Designing a minibinder against a Mycobacteriales immunity protein

The target is an Immunity protein 35 domain-containing protein from Mycobacteriales.

Target sequence: MGTTQGQVVANGAFSLFSRRRSDEVSELLESIFGREDITAVGADWRGIVYFTLDDDDELAPDTVVGFDPSSGASGPLATLDDVRAAVRDGEIADAVDVTGFDAWRTATGTRDLAMGDCVPPRVLEFLGGDATDRADEPQDLITYVAVAAALMGRLEALGVQPGDEIPPEVFDDDRWG

Starting binder: KKYKKVLKNILSLLEPFLSEEQREKLEEYIEELLEEIEEEYGDDEEDDLEIKLALIQAVFDFLSKIR

All structures and changes in binding described here are computational predictions, and none has been checked by experiment.

1. Problem: Binder Leu13 rests against target Tyr144 and Val147, and binder Leu63 against target Phe171. What do Leu13Phe and Leu63Val do? Solution: The pair is predicted to impair binding, so the starting design remains the baseline. Phe13 keeps its partners and adds target Pro120, while Val63 still meets Phe171. Small losses elsewhere, including binder Phe17's contact with target Val170, may reflect a poorer fit.

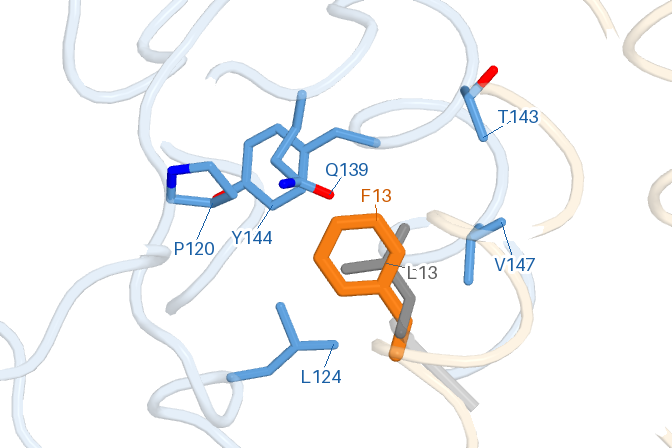
Leu13Phe near target Pro120, Tyr144 and Val147, with the old side chain gray, the new one orange and target residues blue. Throughout, dashed lines are the polar contacts of just the one model drawn; only those that persist from model to model count as bonds in the text.

2. Problem: Binder Lys5 forms a salt bridge with target Asp117, Phe17 sits among hydrophobic target residues including Leu127 and Leu151, and Leu49 touches target Glu27. How do Lys5Leu, Phe17Tyr and Leu49Arg fare? Solution: Computed binding goes down sharply. Arg49 pairs with Glu27 and Tyr17 hydrogen-bonds to the target's Leu124 backbone, but Leu5 loses steady contact. The missing salt bridge and a hydroxyl in oily surroundings may outweigh the gains.

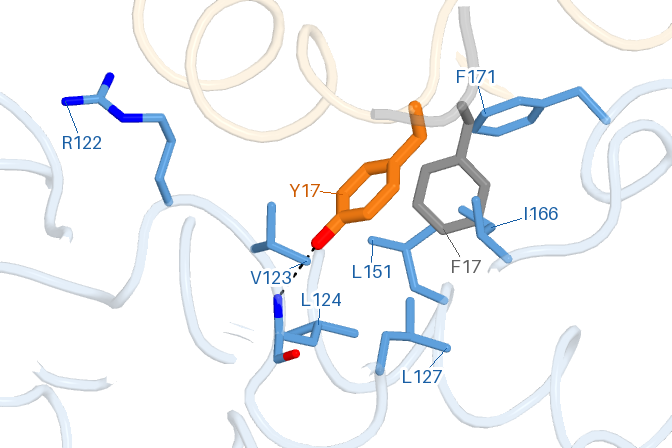
Phe17Tyr among target Leu124, Leu127, Leu151 and Phe171.

3. Problem: On the binder's third helix, Ile56 contacts target Val147 and Leu63 contacts target Phe171. What follows from Ile56Gln and Leu63Met? Solution: The variant is expected to reduce affinity greatly, and no reliable complex emerges. A polar amide plausibly suits Val147 poorly, though Met63 may share the blame.

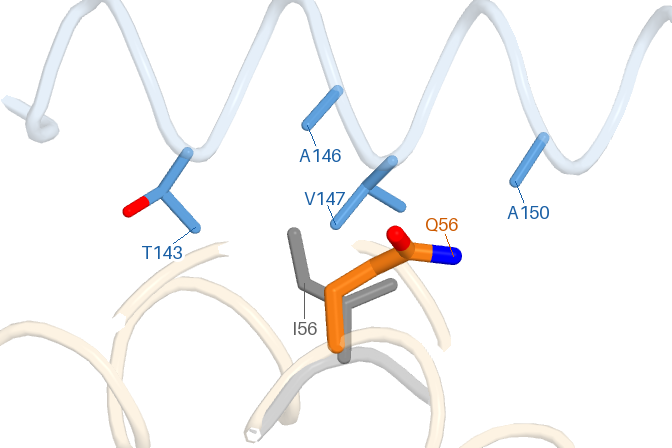
Ile56Gln near target Ala146, Val147 and Ala150.

4. Problem: Binder Leu14 and Phe60 both touch target Leu151 and Phe171, and Phe60 also reaches Ala150 and Arg154. Can they trade side chains through Leu14Phe and Phe60Leu? Solution: The swap is predicted to impair binding severely, leaving the binder's placement uncertain. Overall composition is unchanged, so where the ring sits probably matters.

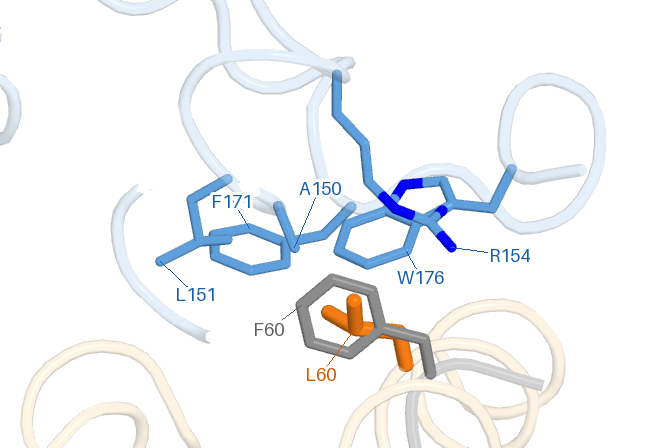
Phe60Leu beside target Ala150, Leu151, Arg154 and Phe171.

5. Problem: Binder Leu49 lies against target Glu27, and Leu63 against target Phe171. What happens with the charged substitutions Leu49Lys and Leu63Glu? Solution: Computed binding goes down steeply, with no dependable arrangement to inspect. Lysine could complement Glu27, making a carboxylate beside the Phe171 ring the likelier problem.

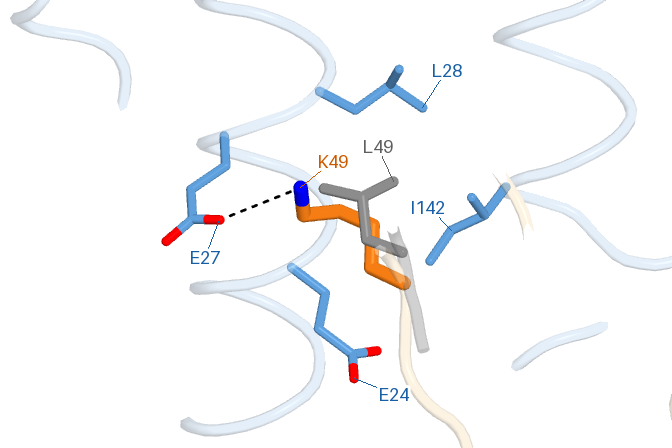
Leu49Lys near target Glu24 and Glu27.

6. Problem: Binder Asp61 has no lasting contact with the target, while Leu63 touches target Phe171. What comes of Asp61Ser and Leu63Ile? Solution: Together they are predicted to improve binding, and both enter the baseline. Ser61 hydrogen-bonds to target Asp173, and Ile63 preserves the Phe171 contact. A neutral hydroxyl likely suits this acidic loop better than another negative charge, although neither substitution is tested alone.

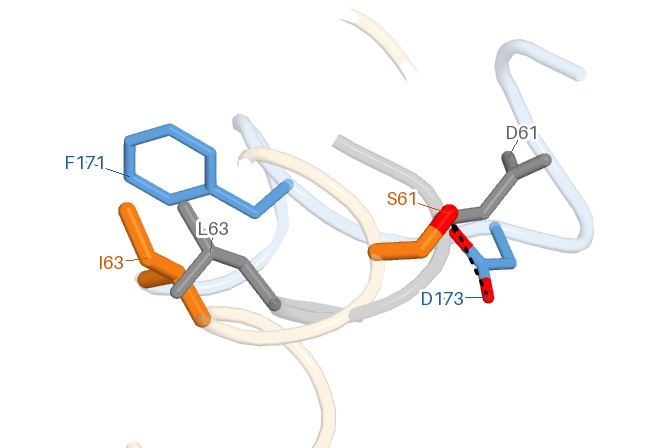
Asp61Ser and Leu63Ile with target Phe171 and Asp173.

7. Problem: Binder Ile63 and Ser64 both meet target Phe171, with Ser64 hydrogen-bonding to its backbone. How does the interface respond to Ile63Tyr and Ser64Met? Solution: A large reduction in affinity is expected, and the complex cannot be modelled with confidence. Enlarging both neighbors may crowd Phe171, and methionine lacks serine's hydroxyl.

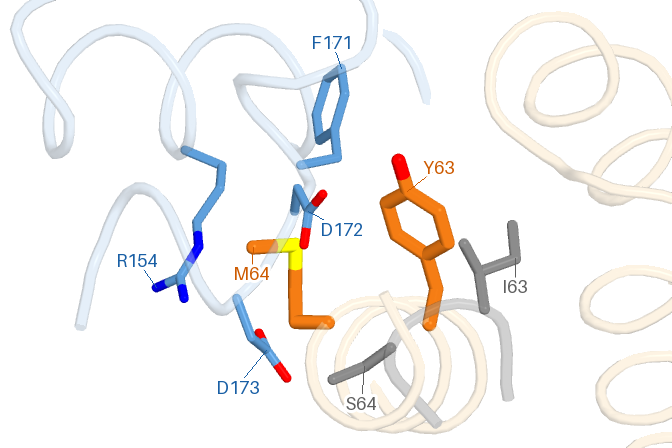
Ile63Tyr and Ser64Met around target Phe171 and Asp172.

8. Problem: Binder Leu13 contacts target Tyr144 and Val147, while the binder's loop residue Asp48 grazes target Glu24. What is the effect of Leu13Phe with Asp48Gln? Solution: Computed binding goes down. Phe13 extends to target Pro120 and Gln139, and Gln48 stays peripheral. The contacts do not explain the decline, but its recurrence with Phe13 suggests that leucine fits better.

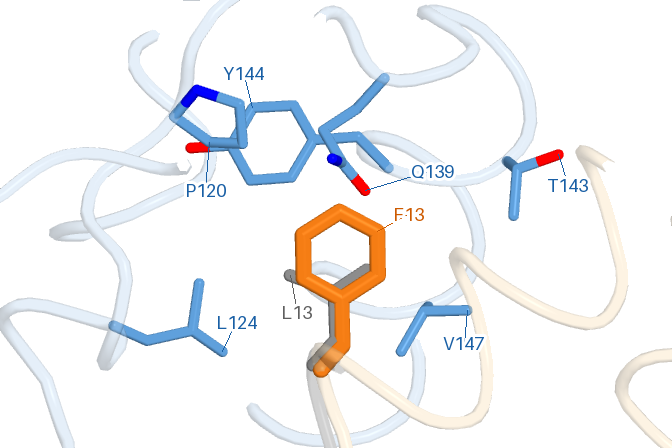
Leu13Phe beside target Pro120, Gln139, Tyr144 and Val147.

9. Problem: Binder Lys5 pairs with target Asp117, and Phe60 spans target Ala150, Leu151, Arg154 and Phe171. What do Lys5Met and Phe60Val bring? Solution: They are predicted to impair binding heavily, and no trustworthy binding mode remains. Methionine cannot form the salt bridge, and valine is probably too short to cover the ring's patch.

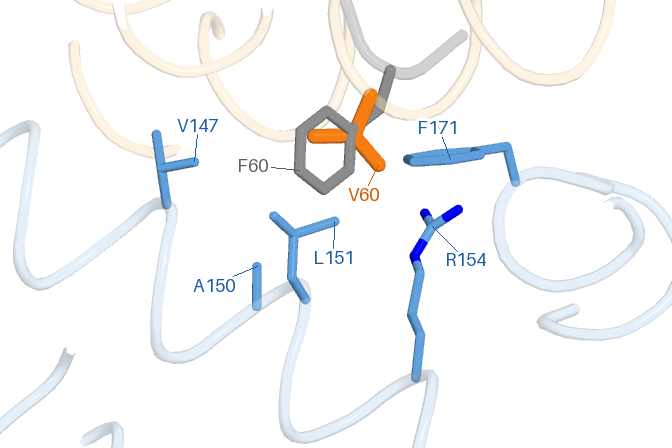
Phe60Val near target Ala150, Leu151, Arg154 and Phe171.

10. Problem: Binder Asn9 touches target Gln139 and hydrogen-bonds to the Asp140 backbone, while Phe17 nestles against target Leu127, Leu151, Ile166 and Phe171. How do Asn9Gln and Phe17Tyr compare? Solution: This variant is expected to reduce affinity substantially. Gln9 adds a hydrogen bond to Gln139, and Tyr17 again bonds to the target's Leu124 backbone. However, Tyr17 leaves Phe171, and binder Lys5 loses its salt bridge. With both Tyr17 variants faring badly, the hydroxyl is a reasonable suspect.

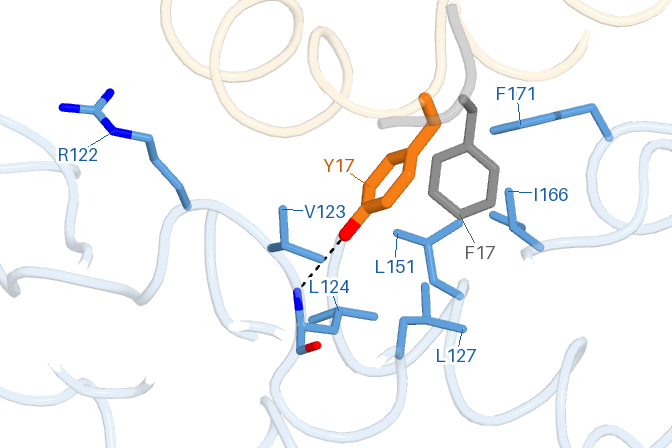
Phe17Tyr with target Val123, Leu124, Leu127 and Phe171.

11. Problem: Binder Leu53 brushes target Leu28 and Ala146, Ser64 bonds to the target's Phe171 backbone, and Arg67 touches target Pro168. Where do Leu53Val, Ser64Pro and Arg67Lys lead? Solution: Computed binding goes down. Val53 and Lys67 make no steady contact, and Pro64 touches Phe171 without the hydrogen bond. Binder Ser61 also loses its bond to target Asp173, perhaps because proline distorts the end of the helix.

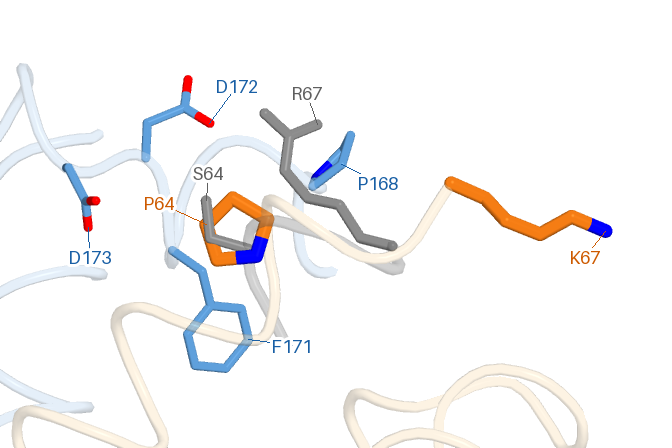
Ser64Pro and Arg67Lys near target Pro168, Phe171 and Asp173.

12. Problem: Binder Lys5 pairs with target Asp117, Val6 contacts target Asp140 and Thr143, and Ser64 bonds to target Phe171. What results from Lys5Met, Val6Thr and Ser64Tyr? Solution: The combination is predicted to impair binding. Met5 only skims the target, and Thr6 retains just Thr143. Tyr64 spreads over target Pro168, Phe171 and Asp172 without serine's hydrogen bond. That extra surface apparently cannot offset the losses on the first helix.

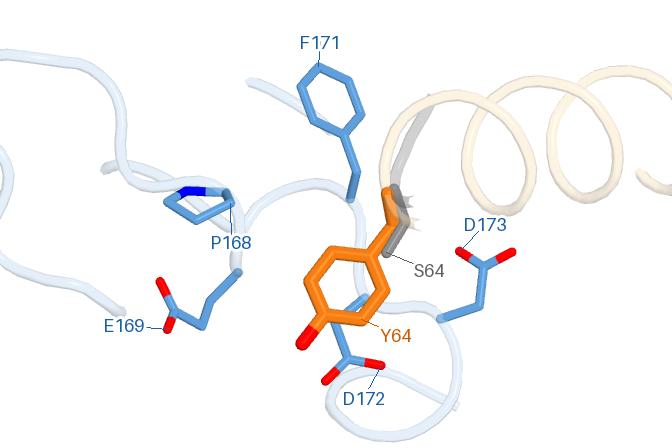
Ser64Tyr beside target Pro168, Phe171 and Asp172.

13. Problem: Binder Lys52 forms a salt bridge with target Asp140, Phe60 covers the patch around target Leu151, and Ser61 bonds to target Asp173. How do Lys52Met, Phe60Leu and Ser61Asp perform? Solution: Computed binding goes down drastically, and the model gives no credible placement. Asp61 is compatible with a modelled complex in the starting design, so losing the ring or the salt bridge seems more consequential.

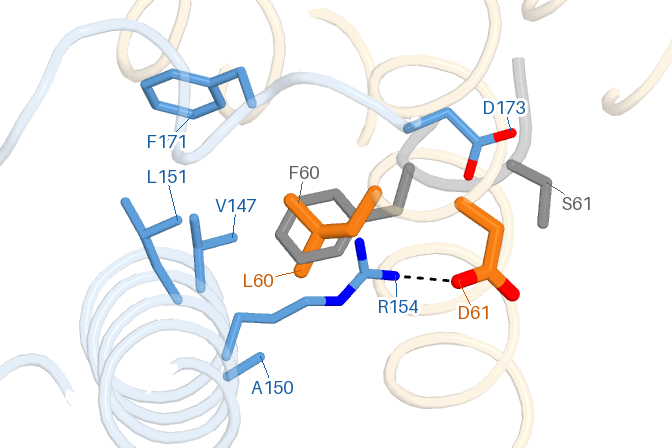
Phe60Leu and Ser61Asp near target Leu151, Phe171 and Asp173.

14. Problem: Binder Lys2 makes no steady contact, Lys5 engages target Asp117 and Gln139, and Arg67 touches target Pro168. What changes with Lys2Val, Lys5Arg and Arg67Gln? Solution: The set is expected to enhance affinity and joins the baseline. Arg5 keeps lysine's partners and adds a hydrogen bond to the target's Pro138 backbone. Val2 stays clear of the target, Gln67 retains Pro168, and binder Asp47 gains a salt bridge with target Arg21. Arginine's ability to donate several hydrogen bonds offers a plausible, though unisolated, explanation.

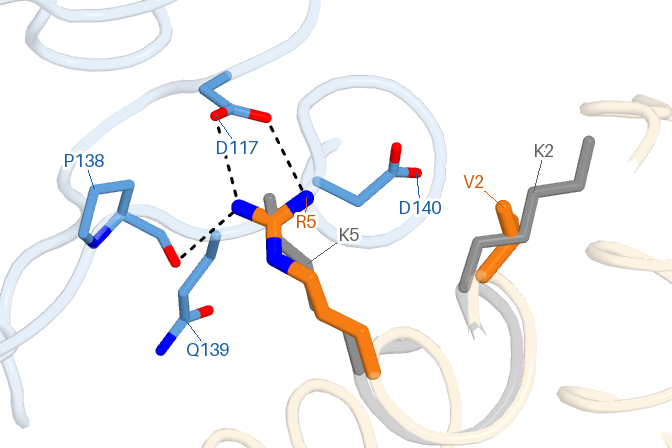
Lys5Arg and Lys2Val with target Asp117, Pro138 and Gln139.

15. Problem: Binder Pro16 touches target Val123, the binder's own Glu24 has no regular partner on the target, and Leu49 contacts target Glu24 and Glu27. What about Pro16Ile, Glu24Lys and Leu49Phe? Solution: Computed binding is essentially unchanged, so the baseline stands. Ile16 adds target Leu127, Phe49 adds target Leu28 and Ile142, and Lys24 remains unengaged. These sites seem to accept extra hydrophobic contact without rewarding it.

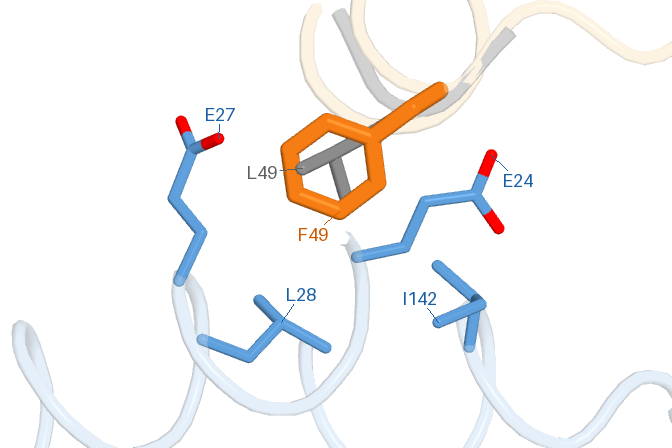
Leu49Phe near target Glu24, Glu27, Leu28 and Ile142.

16. Problem: Binder Arg5 and Lys52 form salt bridges with target Asp117 and Asp140, respectively, while Phe60 lies across the patch around target Leu151. What do Arg5Tyr, Lys52Leu and Phe60Met produce? Solution: They are predicted to impair binding. Tyr5 hydrogen-bonds to Asp117 and nearby backbone, and Leu52 meets target Ile142, Thr143 and Ala146, but both salt bridges disappear. Met60 keeps most of the patch while losing target Ala150. Lost charge pairing and reduced coverage could each contribute.

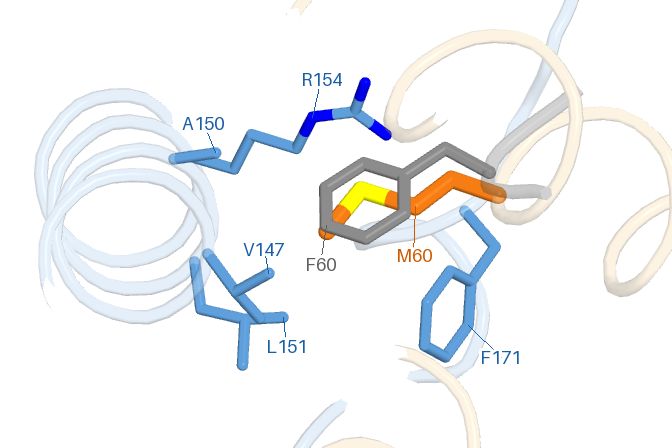
Phe60Met with target Ala150, Leu151, Arg154 and Phe171.

17. Problem: Binder Lys1 has no stable target contact, Leu49 touches target Glu24 and Glu27, and Ser64 bonds to the target's Phe171 backbone. What is the result of Lys1Ser, Leu49Phe and Ser64Gly? Solution: Affinity is expected to stay about the same, and the baseline is retained. Ser1 remains free, Phe49 again reaches target Leu28 and Ile142, and Gly64 hardly meets Phe171. Serine's hydrogen bond may therefore be dispensable, unless another substitution compensates.

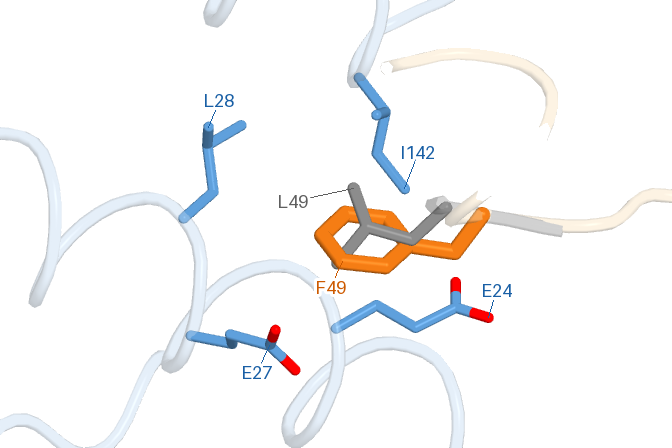
Leu49Phe beside target Glu27, Leu28 and Ile142.

The best design overall is variant 14, which carries Lys2Val, Lys5Arg, Asp61Ser, Leu63Ile and Arg67Gln. Its interface is modelled with confidence, and it is predicted to bind better than the starting design.

Final binder: KVYKRVLKNILSLLEPFLSEEQREKLEEYIEELLEEIEEEYGDDEEDDLEIKLALIQAVFSFISKIQ

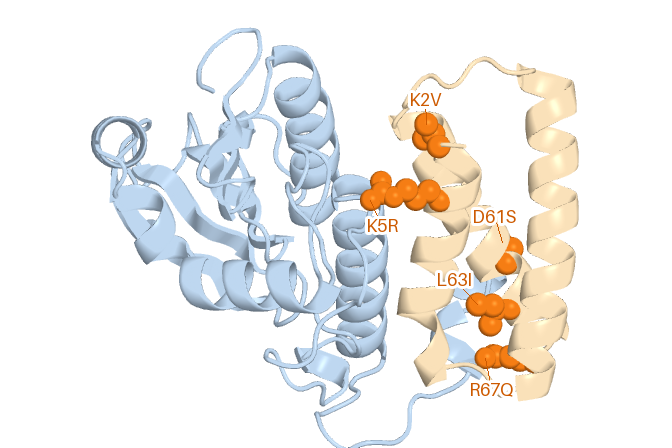
The final complex, with the target pale blue, the binder pale orange and side chains that differ from the start as orange spheres.

The predictions favor a hydrophobic center on the binder's first and third helices. Leu13 and Ile56 cover target Val147, while Leu14, Phe17, Phe60 and Ile63 gather around target Leu151 and Phe171. Around this center, they favor arginine at binder position 5 for target Asp117 and the Pro138 backbone, lysine at 52 for target Asp140, and serine at 61 for target Asp173. Binder position 64 appears to suit a small residue, whereas 16 and 49 tolerate larger hydrophobic ones.

Because substitutions always come in groups, the cautions are inferences. The predictions argue against phenylalanine at binder position 13, tyrosine at 17, removing the ring at 60, polar side chains at 56 or 63, and giving up the positive charges at 5 and 52. Added contacts alone are a poor guide to computed binding on this target.